The target is 2-iminobutanoate/2-iminopropanoate deaminase: MKKEIIHTPRAPKAIGPYSQAIKTSNLLFTSGQLPIDPVTGEVSGDISVQTRRVLENLTAILNAAGGSIDDVIKATVFITDLSNFGAMNSVYSSYFKTSPPARSTVEVSGLAKNALVEIEVVAQIGGEG

The starting antibody Fv, numbered sequentially along its heavy (H:) and light (L:) chains, is: VH: EVQLQQSGAELVKPGASVKLSCTASGFPSIYDVWHWVKQRPEQGLEWIGRIFPLLNHIKYDPKFQGKATITADTSSNSAYLQLSSLTSEDTAVYYCSRQRDSIPLLYWGQGTLVTVSA VL: DIQMTQSPSSLSASLGGKVTITCKASQDINKYIAWYQHKPGKGPRLLIHYASRLQPGIPSRFSGSGSGRDYSFSISNLEPEDIATYYCLQYKRLSTFGGGTKLEIK

Here is the predicted structure of the unmutated complex.
Amino acid sequence: MKKEIIHTPRAPKAIGPYSQAIKTSNLLFTSGQLPIDPVTGEVSGDISVQTRRVLENLTAILNAAGGSIDDVIKATVFITDLSNFGAMNSVYSSYFKTSPPARSTVEVSGLAKNALVEIEVVAQIGGEG
Amino acid sequence: EVQLQQSGAELVKPGASVKLSCTASGFPSIYDVWHWVKQRPEQGLEWIGRIFPLLNHIKYDPKFQGKATITADTSSNSAYLQLSSLTSEDTAVYYCSRQRDSIPLLYWGQGTLVTVSA
Amino acid sequence: DIQMTQSPSSLSASLGGKVTITCKASQDINKYIAWYQHKPGKGPRLLIHYASRLQPGIPSRFSGSGSGRDYSFSISNLEPEDIATYYCLQYKRLSTFGGGTKLEIK
């Protein structure tokens, strides 16, 4: 089983011992994506802006692997305060319109860069009919 | 628009418990979050805690752990604050409030006076 | 958790003047701060959220600014109805009110 490292400058660069994503066979596993602007390296905005940034970062990684957001089969959402669930969910739903992935949403005590939300996904890319 | 109606004033004895209520009308959302706030006489506002009814997710300020219990009833669009083991420190006006989306404590009730007296 | 230090605790100013109230958070709150007006006998009223977003129906003479840990709230062209106590609230994680600022006009 071959491990393929996925990298793109259109998502935040890895700043430690991890890859943006790993592809094996037709499955892609992303690192948790923070709402970091890949150009400035900063996190800004409210929960809606941050959720959008996270999903754009994931989209960039998926595209670099030859897929799209529509290929996601599992999403895990980490949020620092569940009272933001409604606002996060509103943005999230605009990206996962048809056949949405399985999802877990959990509250955590904190995220890097003082972020409000982080999302990781598993996607199926390049499967055969 | 949402309107919040709180239960009436309470006169209670030390050591007892009291349960305050707040009912929403108008156009509430299933994503709204209830908050409770305390104001002692001549003192500032203190956040007690919140409940997100959709997920039954409840958080308290550490100062109110063990003192306050927040519950909600989605069928009646109501929230409740129970205060236990009452002392003179619990004499205050208690407000309910609702958060909508990313707008904090947007709608407010009129307040309920609780007086703890021997 | 996150503490809010609000200054000053009270202040007095002339009609038509300008006042500024500050809140300092114990940690970065990413503009998750709101400002409330509270008059006796009524529930508090939301004026500003997310540091600078004015609520509908609130006059533009109310304003807010800041980032990180340091935030300011100002009222210009003071009117008699502005006599109230003002509170900041952090809402990044749980919620914490500042100590309040009692405004008198004279």
């Amino acid at each position: 089983m071959k491990k393929e490292i996925i990298h793109t400058p259109r998502a935040p660069k890895a700043i430690g011992p991890y890859s943006q994503a790993i592809k094996t066979s037709n499955l892609l596993f992303t690192s948790g994506q923070l709402p970091i602007d890949p150009v400035t390296g900063e996190v800004s905005g409210d929960i809606s802006v941050q959720t959008r940034r996270v999903l754009e970062n994931l989209t960039a990684i998926l595209n670099a692997a030859g897929g799209s957001i529509d290929d996601v089969i599992k999403a895990t959402v980490f949020i620092t305060d569940l009272s933001n669930f409604g606002a996060m969910n509103s943005v999230y739903s605009s990206y996962f319109k048809t056949s949405p992935p399985a999802r877990s949403t959990v509250e955590v005590s904190g995220l890097a860069k003082n972020a409000l939300v982080e999302i990781e996904v598993v996607a199926q890319i390049g499967g055969e009919g | 628009e949402v309107q919040l109606q709180q239960s009436g004033a309470e006169l209670v004895k030390p050591g007892a418990s009291v349960k305050l209520s707040c009912t929403a009308s108008g156009f509430p959302s299933i994503y709204d979050v209830w908050h409770w706030v305390k104001q002692r006489p001549e003192q500032g506002l203190e956040w007690i805690g919140r409940i997100f009814p959709l997920l039954n997710h409840i958080k308290y300020d550490p100062k109110f752990q063990g003192k306050a219990t927040i519950t909600a009833d989605t069928s009646s669009n109501s929230a409740y604050l129970q205060l236990s083991s009452l002392t003179s420190e619990d004499t205050a006006v208690y407000y309910c409030s609702r958060q909508r989306d990313s707008i904090p404590l947007l709608y407010w009730g009129q307040g309920t006076l609780v007086t703890v007296s021997a | 958790d996150i503490q809010m230090t609000q200054s000053p605790s009270s202040l007095s100013a002339s009609l038509g003047g300008k006042v500024t109230i500050t809140c300092k958070a114990s940690q970065d709150i990413n503009k998750y701060i709101a400002w409330y007006q509270h008059k006796p006998g009524k529930g508090p009223r939301l004026l500003i959220h997310y540091a600078s977003r004015l609520q509908p129906g609130i006059p533009s003479r109310f304003s807010g600014s800041g980032s990180g840990r340091d935030y300011s709230f100002s009222i210009s062209n003071l009117e008699p109805e502005d006599i109230a106590t003002y509170y900041c609230l952090q809402y990044k994680r749980l919620s914490t009110f500042g100590g309040g600022t009692k405004l008198e006009i004279k």

Every structure and binding outcome described here comes from computation rather than experiment.

## Mutant 1: H:V33I + L:Y50R

In the H:V33I + L:Y50R mutant, predicted recognition of the target is far poorer than in the starting design, our first incumbent. Originally H:V33 rests against target S83, while L:Y50 covers target G45 and D46 and hydrogen-bonds to their backbone. The mutant cannot be placed reliably. Isoleucine may crowd S83, or arginine may be a poor substitute for a flat ring.

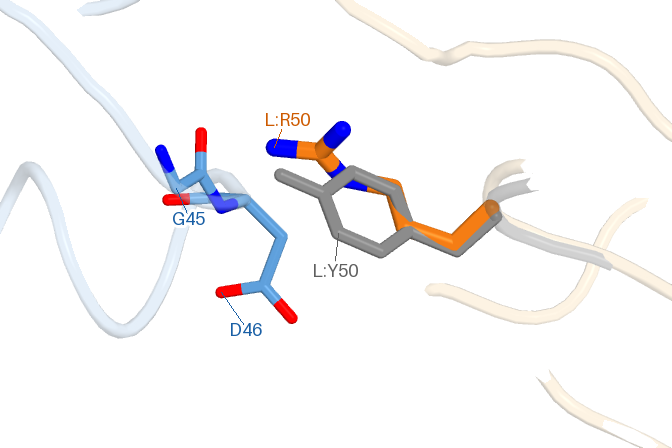
L:Y50R overlaid on the earlier pose, with the old side chain gray, the new one orange, and target G45 and D46 blue. The close-ups each come from a single predicted structure, whose polar contacts are dashed; some don't hold up in repeat predictions, and the text doesn't count them.

## Mutant 2: L:N30R + L:R93S

L:N30R + L:R93S leaves the binder's modelled hold far looser. In the incumbent, L:N30 hydrogen-bonds to the backbone of target G45, and L:R93 to that of target T80 and V108 while leaning on S109. No dependable pose emerges. Serine is probably too short for those bonds, though the bulk added at L:30 could also hurt.

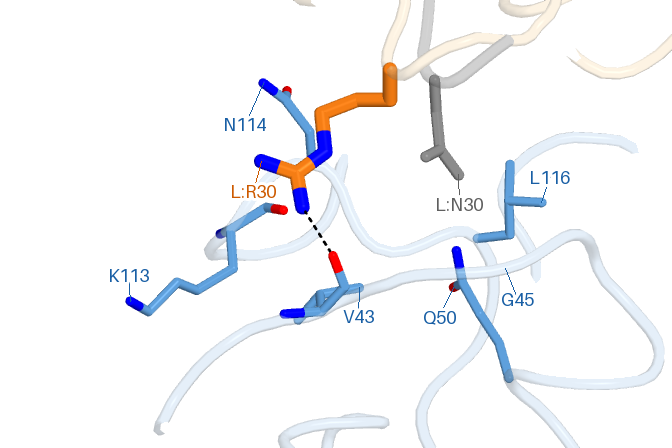
L:N30R among target V43, G45, Q50, K113, N114 and L116.

## Mutant 3: H:F52H + L:Y50D

The predicted interaction of H:F52H + L:Y50D loses a great deal of strength against the incumbent. Both original rings provide packing, H:F52 on target F85 and L:Y50 on target G45 and D46. The new geometry is uncertain, but histidine is a more polar partner for F85, and aspartate would plausibly repel D46.

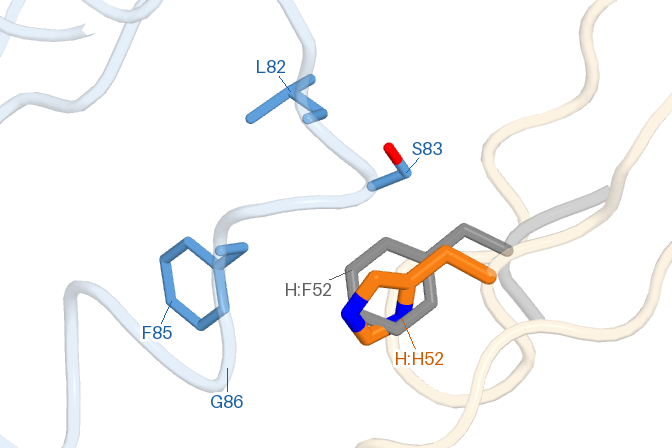
H:F52H beside target L82, S83, F85 and G86.

## Mutant 4: H:Y31Q

With H:Y31Q, computed recognition is far poorer. The tyrosine lies across target F85 and G86, and without it the complex has no convincing arrangement. Here a single replacement is responsible. Glycine leaves the helix surface open to a broad ring, which a flexible glutamine probably cannot imitate.

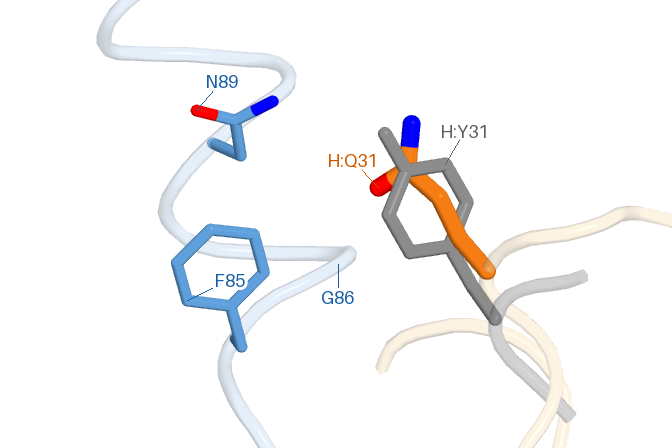
H:Y31Q with target F85, G86 and N89.

## Mutant 5: L:R93A

L:R93A leaves the predicted hold looser than the incumbent's. Alanine has no side-chain donors for the backbone of target T80 and V108, and little surface to offer S109. Although the mutant's pose is unresolved, the result suggests that arginine's reach is useful in the starting design.

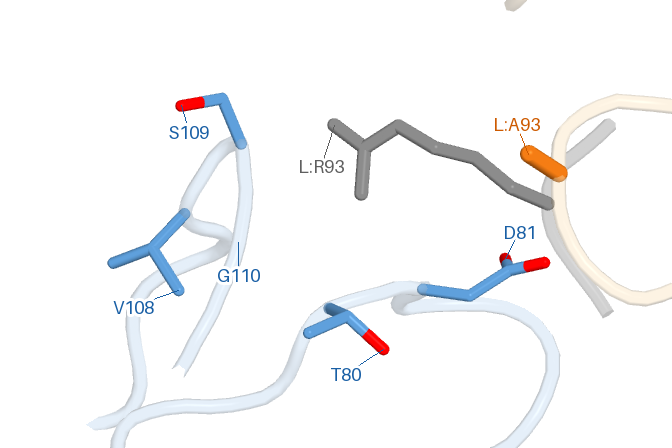
L:R93A near target T80, D81, V108, S109 and G110.

## Mutant 6: H:Q99H + L:R93N

The modelled interaction of H:Q99H + L:R93N loses strength, so the starting design remains the incumbent. H:Q99 normally hydrogen-bonds to the backbone of target S83. A rigid histidine may miss that bond, and asparagine may fall short of target T80 and V108, but there is no trustworthy structure in which to check either idea.

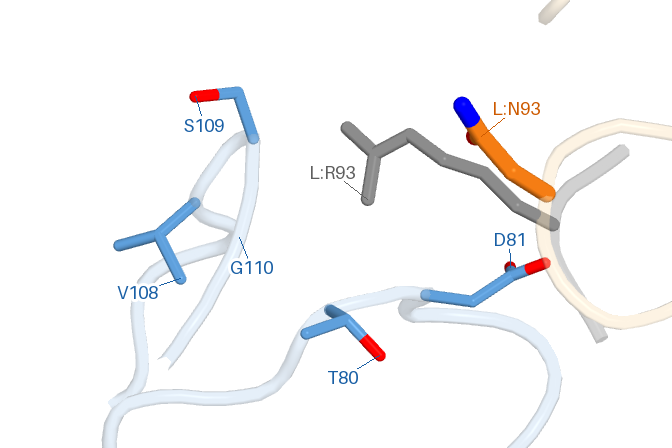
L:R93N near target T80, D81, V108, S109 and G110.

## Mutant 7: L:Y32H

In the L:Y32H mutant, predicted recognition is better, and it becomes the incumbent. Tyrosine touches target D46 and L116 and hydrogen-bonds to the backbone of I47, whereas histidine keeps only the D46 packing. L:R93 also gives up its contacts with target T80 and S109. These are all losses, so the contacts do not explain the improvement.

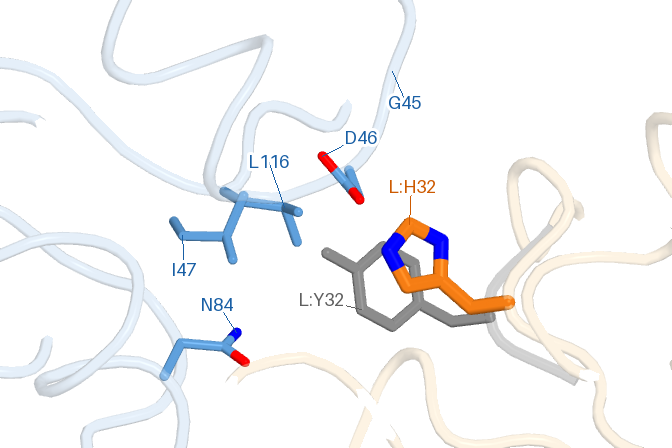
L:Y32H amid target G45, D46, I47, N84 and L116.

## Mutant 8: H:L55Q + L:Y50L

H:L55Q + L:Y50L loosens the computed hold relative to the new incumbent. H:L55 nestles against target L82 and F85, which glutamine only grazes. Leucine at L:50 still meets target D46 but uncovers G45. L:R93 gains a bond to the backbone of target S109, apparently too little to offset thinner packing at both sites.

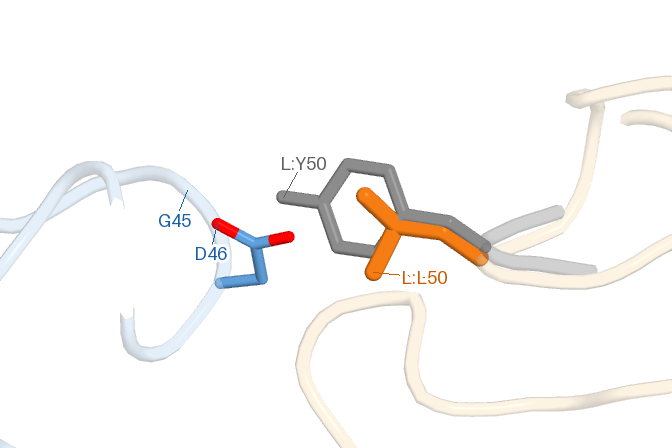
L:Y50L beside target G45 and D46.

## Mutant 9: H:V33R + H:L55V

The interaction made by H:V33R + H:L55V is predicted to lose much of the incumbent's strength. With no credible pose, we can only reason from the old contacts. Arginine probably overfills the space valine occupies against target S83, while shortening H:L55 could pull it away from target L82 and F85.

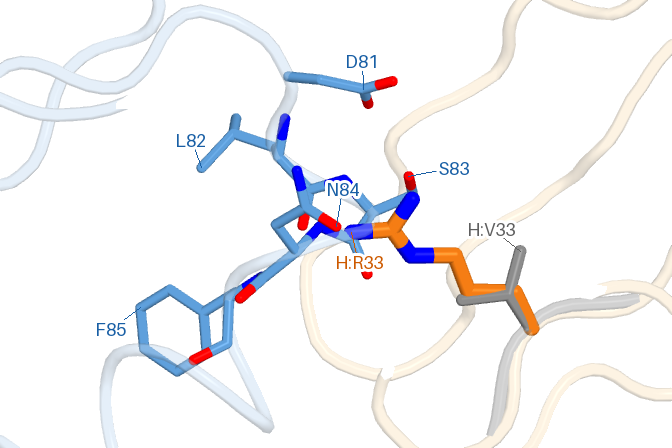
H:V33R overlaid on the earlier pose, with target D81 through F85.

## Mutant 10: L:N30Q + L:K92R

In L:N30Q + L:K92R, modelled recognition is better, and both replacements carry forward. L:30 trades its bond to the backbone of target G45 for packing on target N114 and hydrogen bonds to that residue's backbone and side chain. L:R92 preserves lysine's N114 bond and its contact with target L116, and adds a bond to the N114 backbone. Converging on this loop plausibly helps, though neither replacement is tested alone.

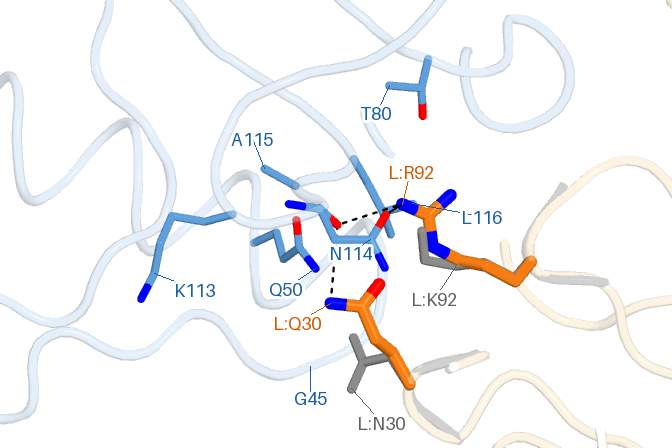
L:K92R and L:N30Q with target residues including G45, N114 and L116.

## Mutant 11: H:H57D + H:S102D

H:H57D + H:S102D leaves the expected hold about as it was, and the incumbent stays. H:D57 still touches target L82, but exchanges histidine's hydrogen bond to target E107 for a close approach of like charges. Where H:S102 only brushes the target, aspartate packs against I47 and A87, yet sits near the acidic D46. Better packing and repulsion may cancel.

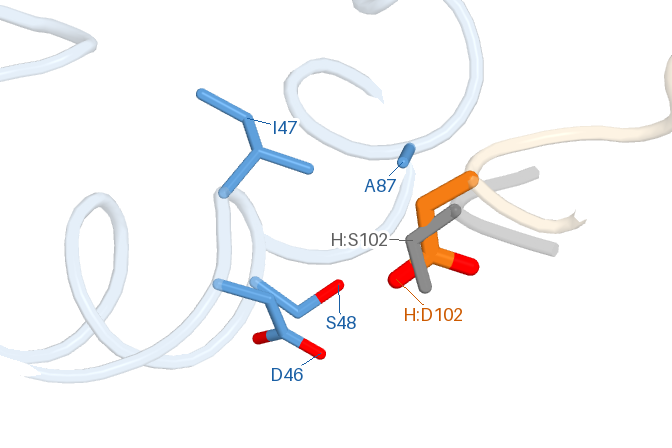
H:S102D facing target D46, I47, S48 and A87.

## Mutant 12: H:S102N + L:A51T

The predicted interaction of H:S102N + L:A51T gains strength, making this the incumbent. Asparagine turns serine's glancing contact into a hydrogen bond with target D46, and neighbouring H:D101 now packs against target A87. Unlike aspartate, the amide can donate to a carboxylate without repelling it. L:51 makes no lasting target contact before or after, although an indirect contribution is possible.

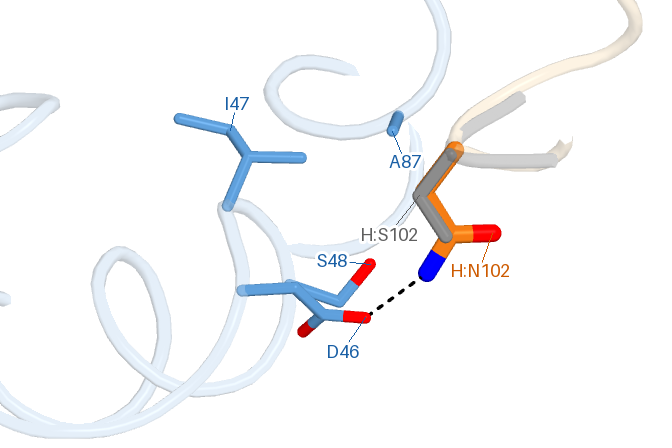
H:S102N facing target D46, I47, S48 and A87.

## Mutant 13: H:L55F + L:R92S

With H:L55F + L:R92S, computed recognition is poorer. Phenylalanine keeps leucine's contact with target F85 but loses L82, so the larger group may fit this patch less well. Serine gives up both arginine's bond to the backbone of target N114 and its packing on L116. Either loss could account for the decline.

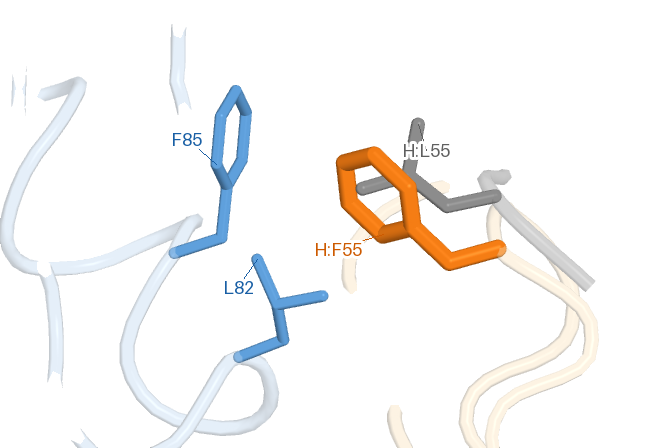
H:L55F beside target L82 and F85.

## Mutant 14: H:R50H + L:Q30K

H:R50H + L:Q30K leaves the modelled hold looser than the incumbent's. H:R50 forms a salt bridge with target D81 and lies against S83; histidine loses the bridge and scarcely reaches S83. Lysine at L:30 only skims target N114, where glutamine packs and bonds to the backbone. Two polar anchors go together, so their shares cannot be separated.

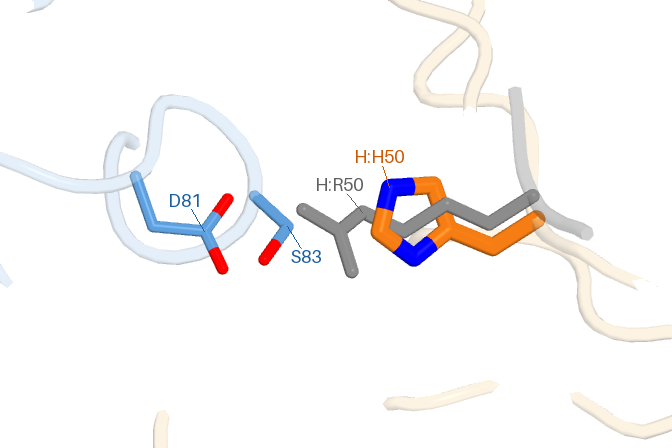
H:R50H with target D81 and S83.

## Mutant 15: H:H57N + L:Y50F

The computed interaction of H:H57N + L:Y50F gains strength over the incumbent, and both replacements are kept. Asparagine touches target L82 as histidine does, and phenylalanine covers target G45 and D46 as tyrosine does. The hydroxyl appears dispensable in this background, but the unchanged contacts leave the gain unexplained.

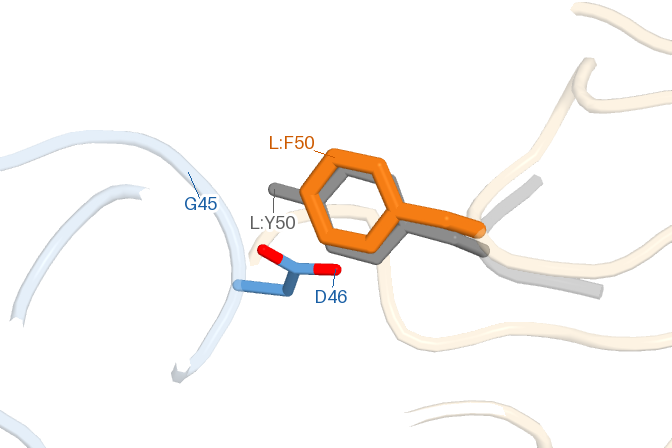
L:Y50F beside target G45 and D46.

## What the target wants

The best design combines H:H57N + H:S102N + L:N30Q + L:Y32H + L:Y50F + L:A51T + L:K92R. Its interface is modelled with confidence, and its predicted binding is far better than at the start.

Its sequence is: VH: EVQLQQSGAELVKPGASVKLSCTASGFPSIYDVWHWVKQRPEQGLEWIGRIFPLLNNIKYDPKFQGKATITADTSSNSAYLQLSSLTSEDTAVYYCSRQRDNIPLLYWGQGTLVTVSA VL: DIQMTQSPSSLSASLGGKVTITCKASQDIQKHIAWYQHKPGKGPRLLIHFTSRLQPGIPSRFSGSGSGRDYSFSISNLEPEDIATYYCLQYRRLSTFGGGTKLEIK

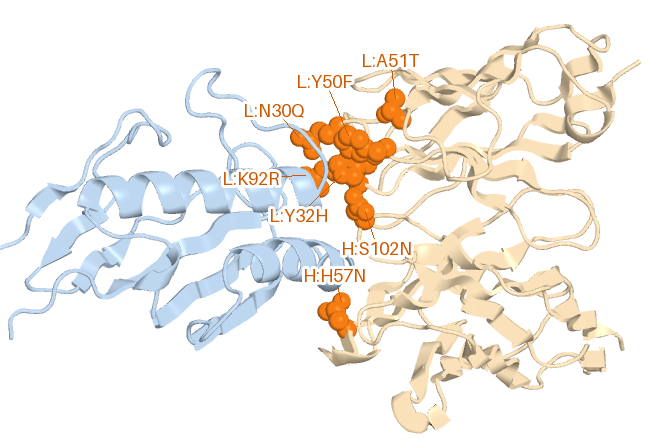
The final complex, with the target pale blue, the binder pale orange, and side chains that differ from the start as orange spheres.

The predictions favor aromatic and aliphatic cover over the target helix around L82, F85 and G86, supplied by H:Y31, H:F52 and H:L55. The evidence is cleanest for H:Y31, which in the final model also hydrogen-bonds to target N89. Nearby, compact H:V33 and the amide of H:Q99 meet target S83, H:N57 touches L82, and H:D101 touches A87.

The target's acidic residues are best met by cations or neutral donors: H:R50 for D81, H:K59 for E107, and L:R53 with H:N102 for D46. A ring at L:50 suits target G45 and D46, and a long donor, L:R92, suits N114 and L116. L:Q30, L:H32 and L:R93 are worth retaining on their earlier showing, though none is a prominent contact in the final model.

The predictions disfavor giving up the ring at H:31 or trimming L:R93, and show no net benefit from placing carboxylates beside target D46 and E107. They also argue against enlarging H:V33, moving away from leucine at H:55, putting a non-aromatic residue at L:50, or shortening H:R50 and L:R92, although those cautions rest on paired replacements.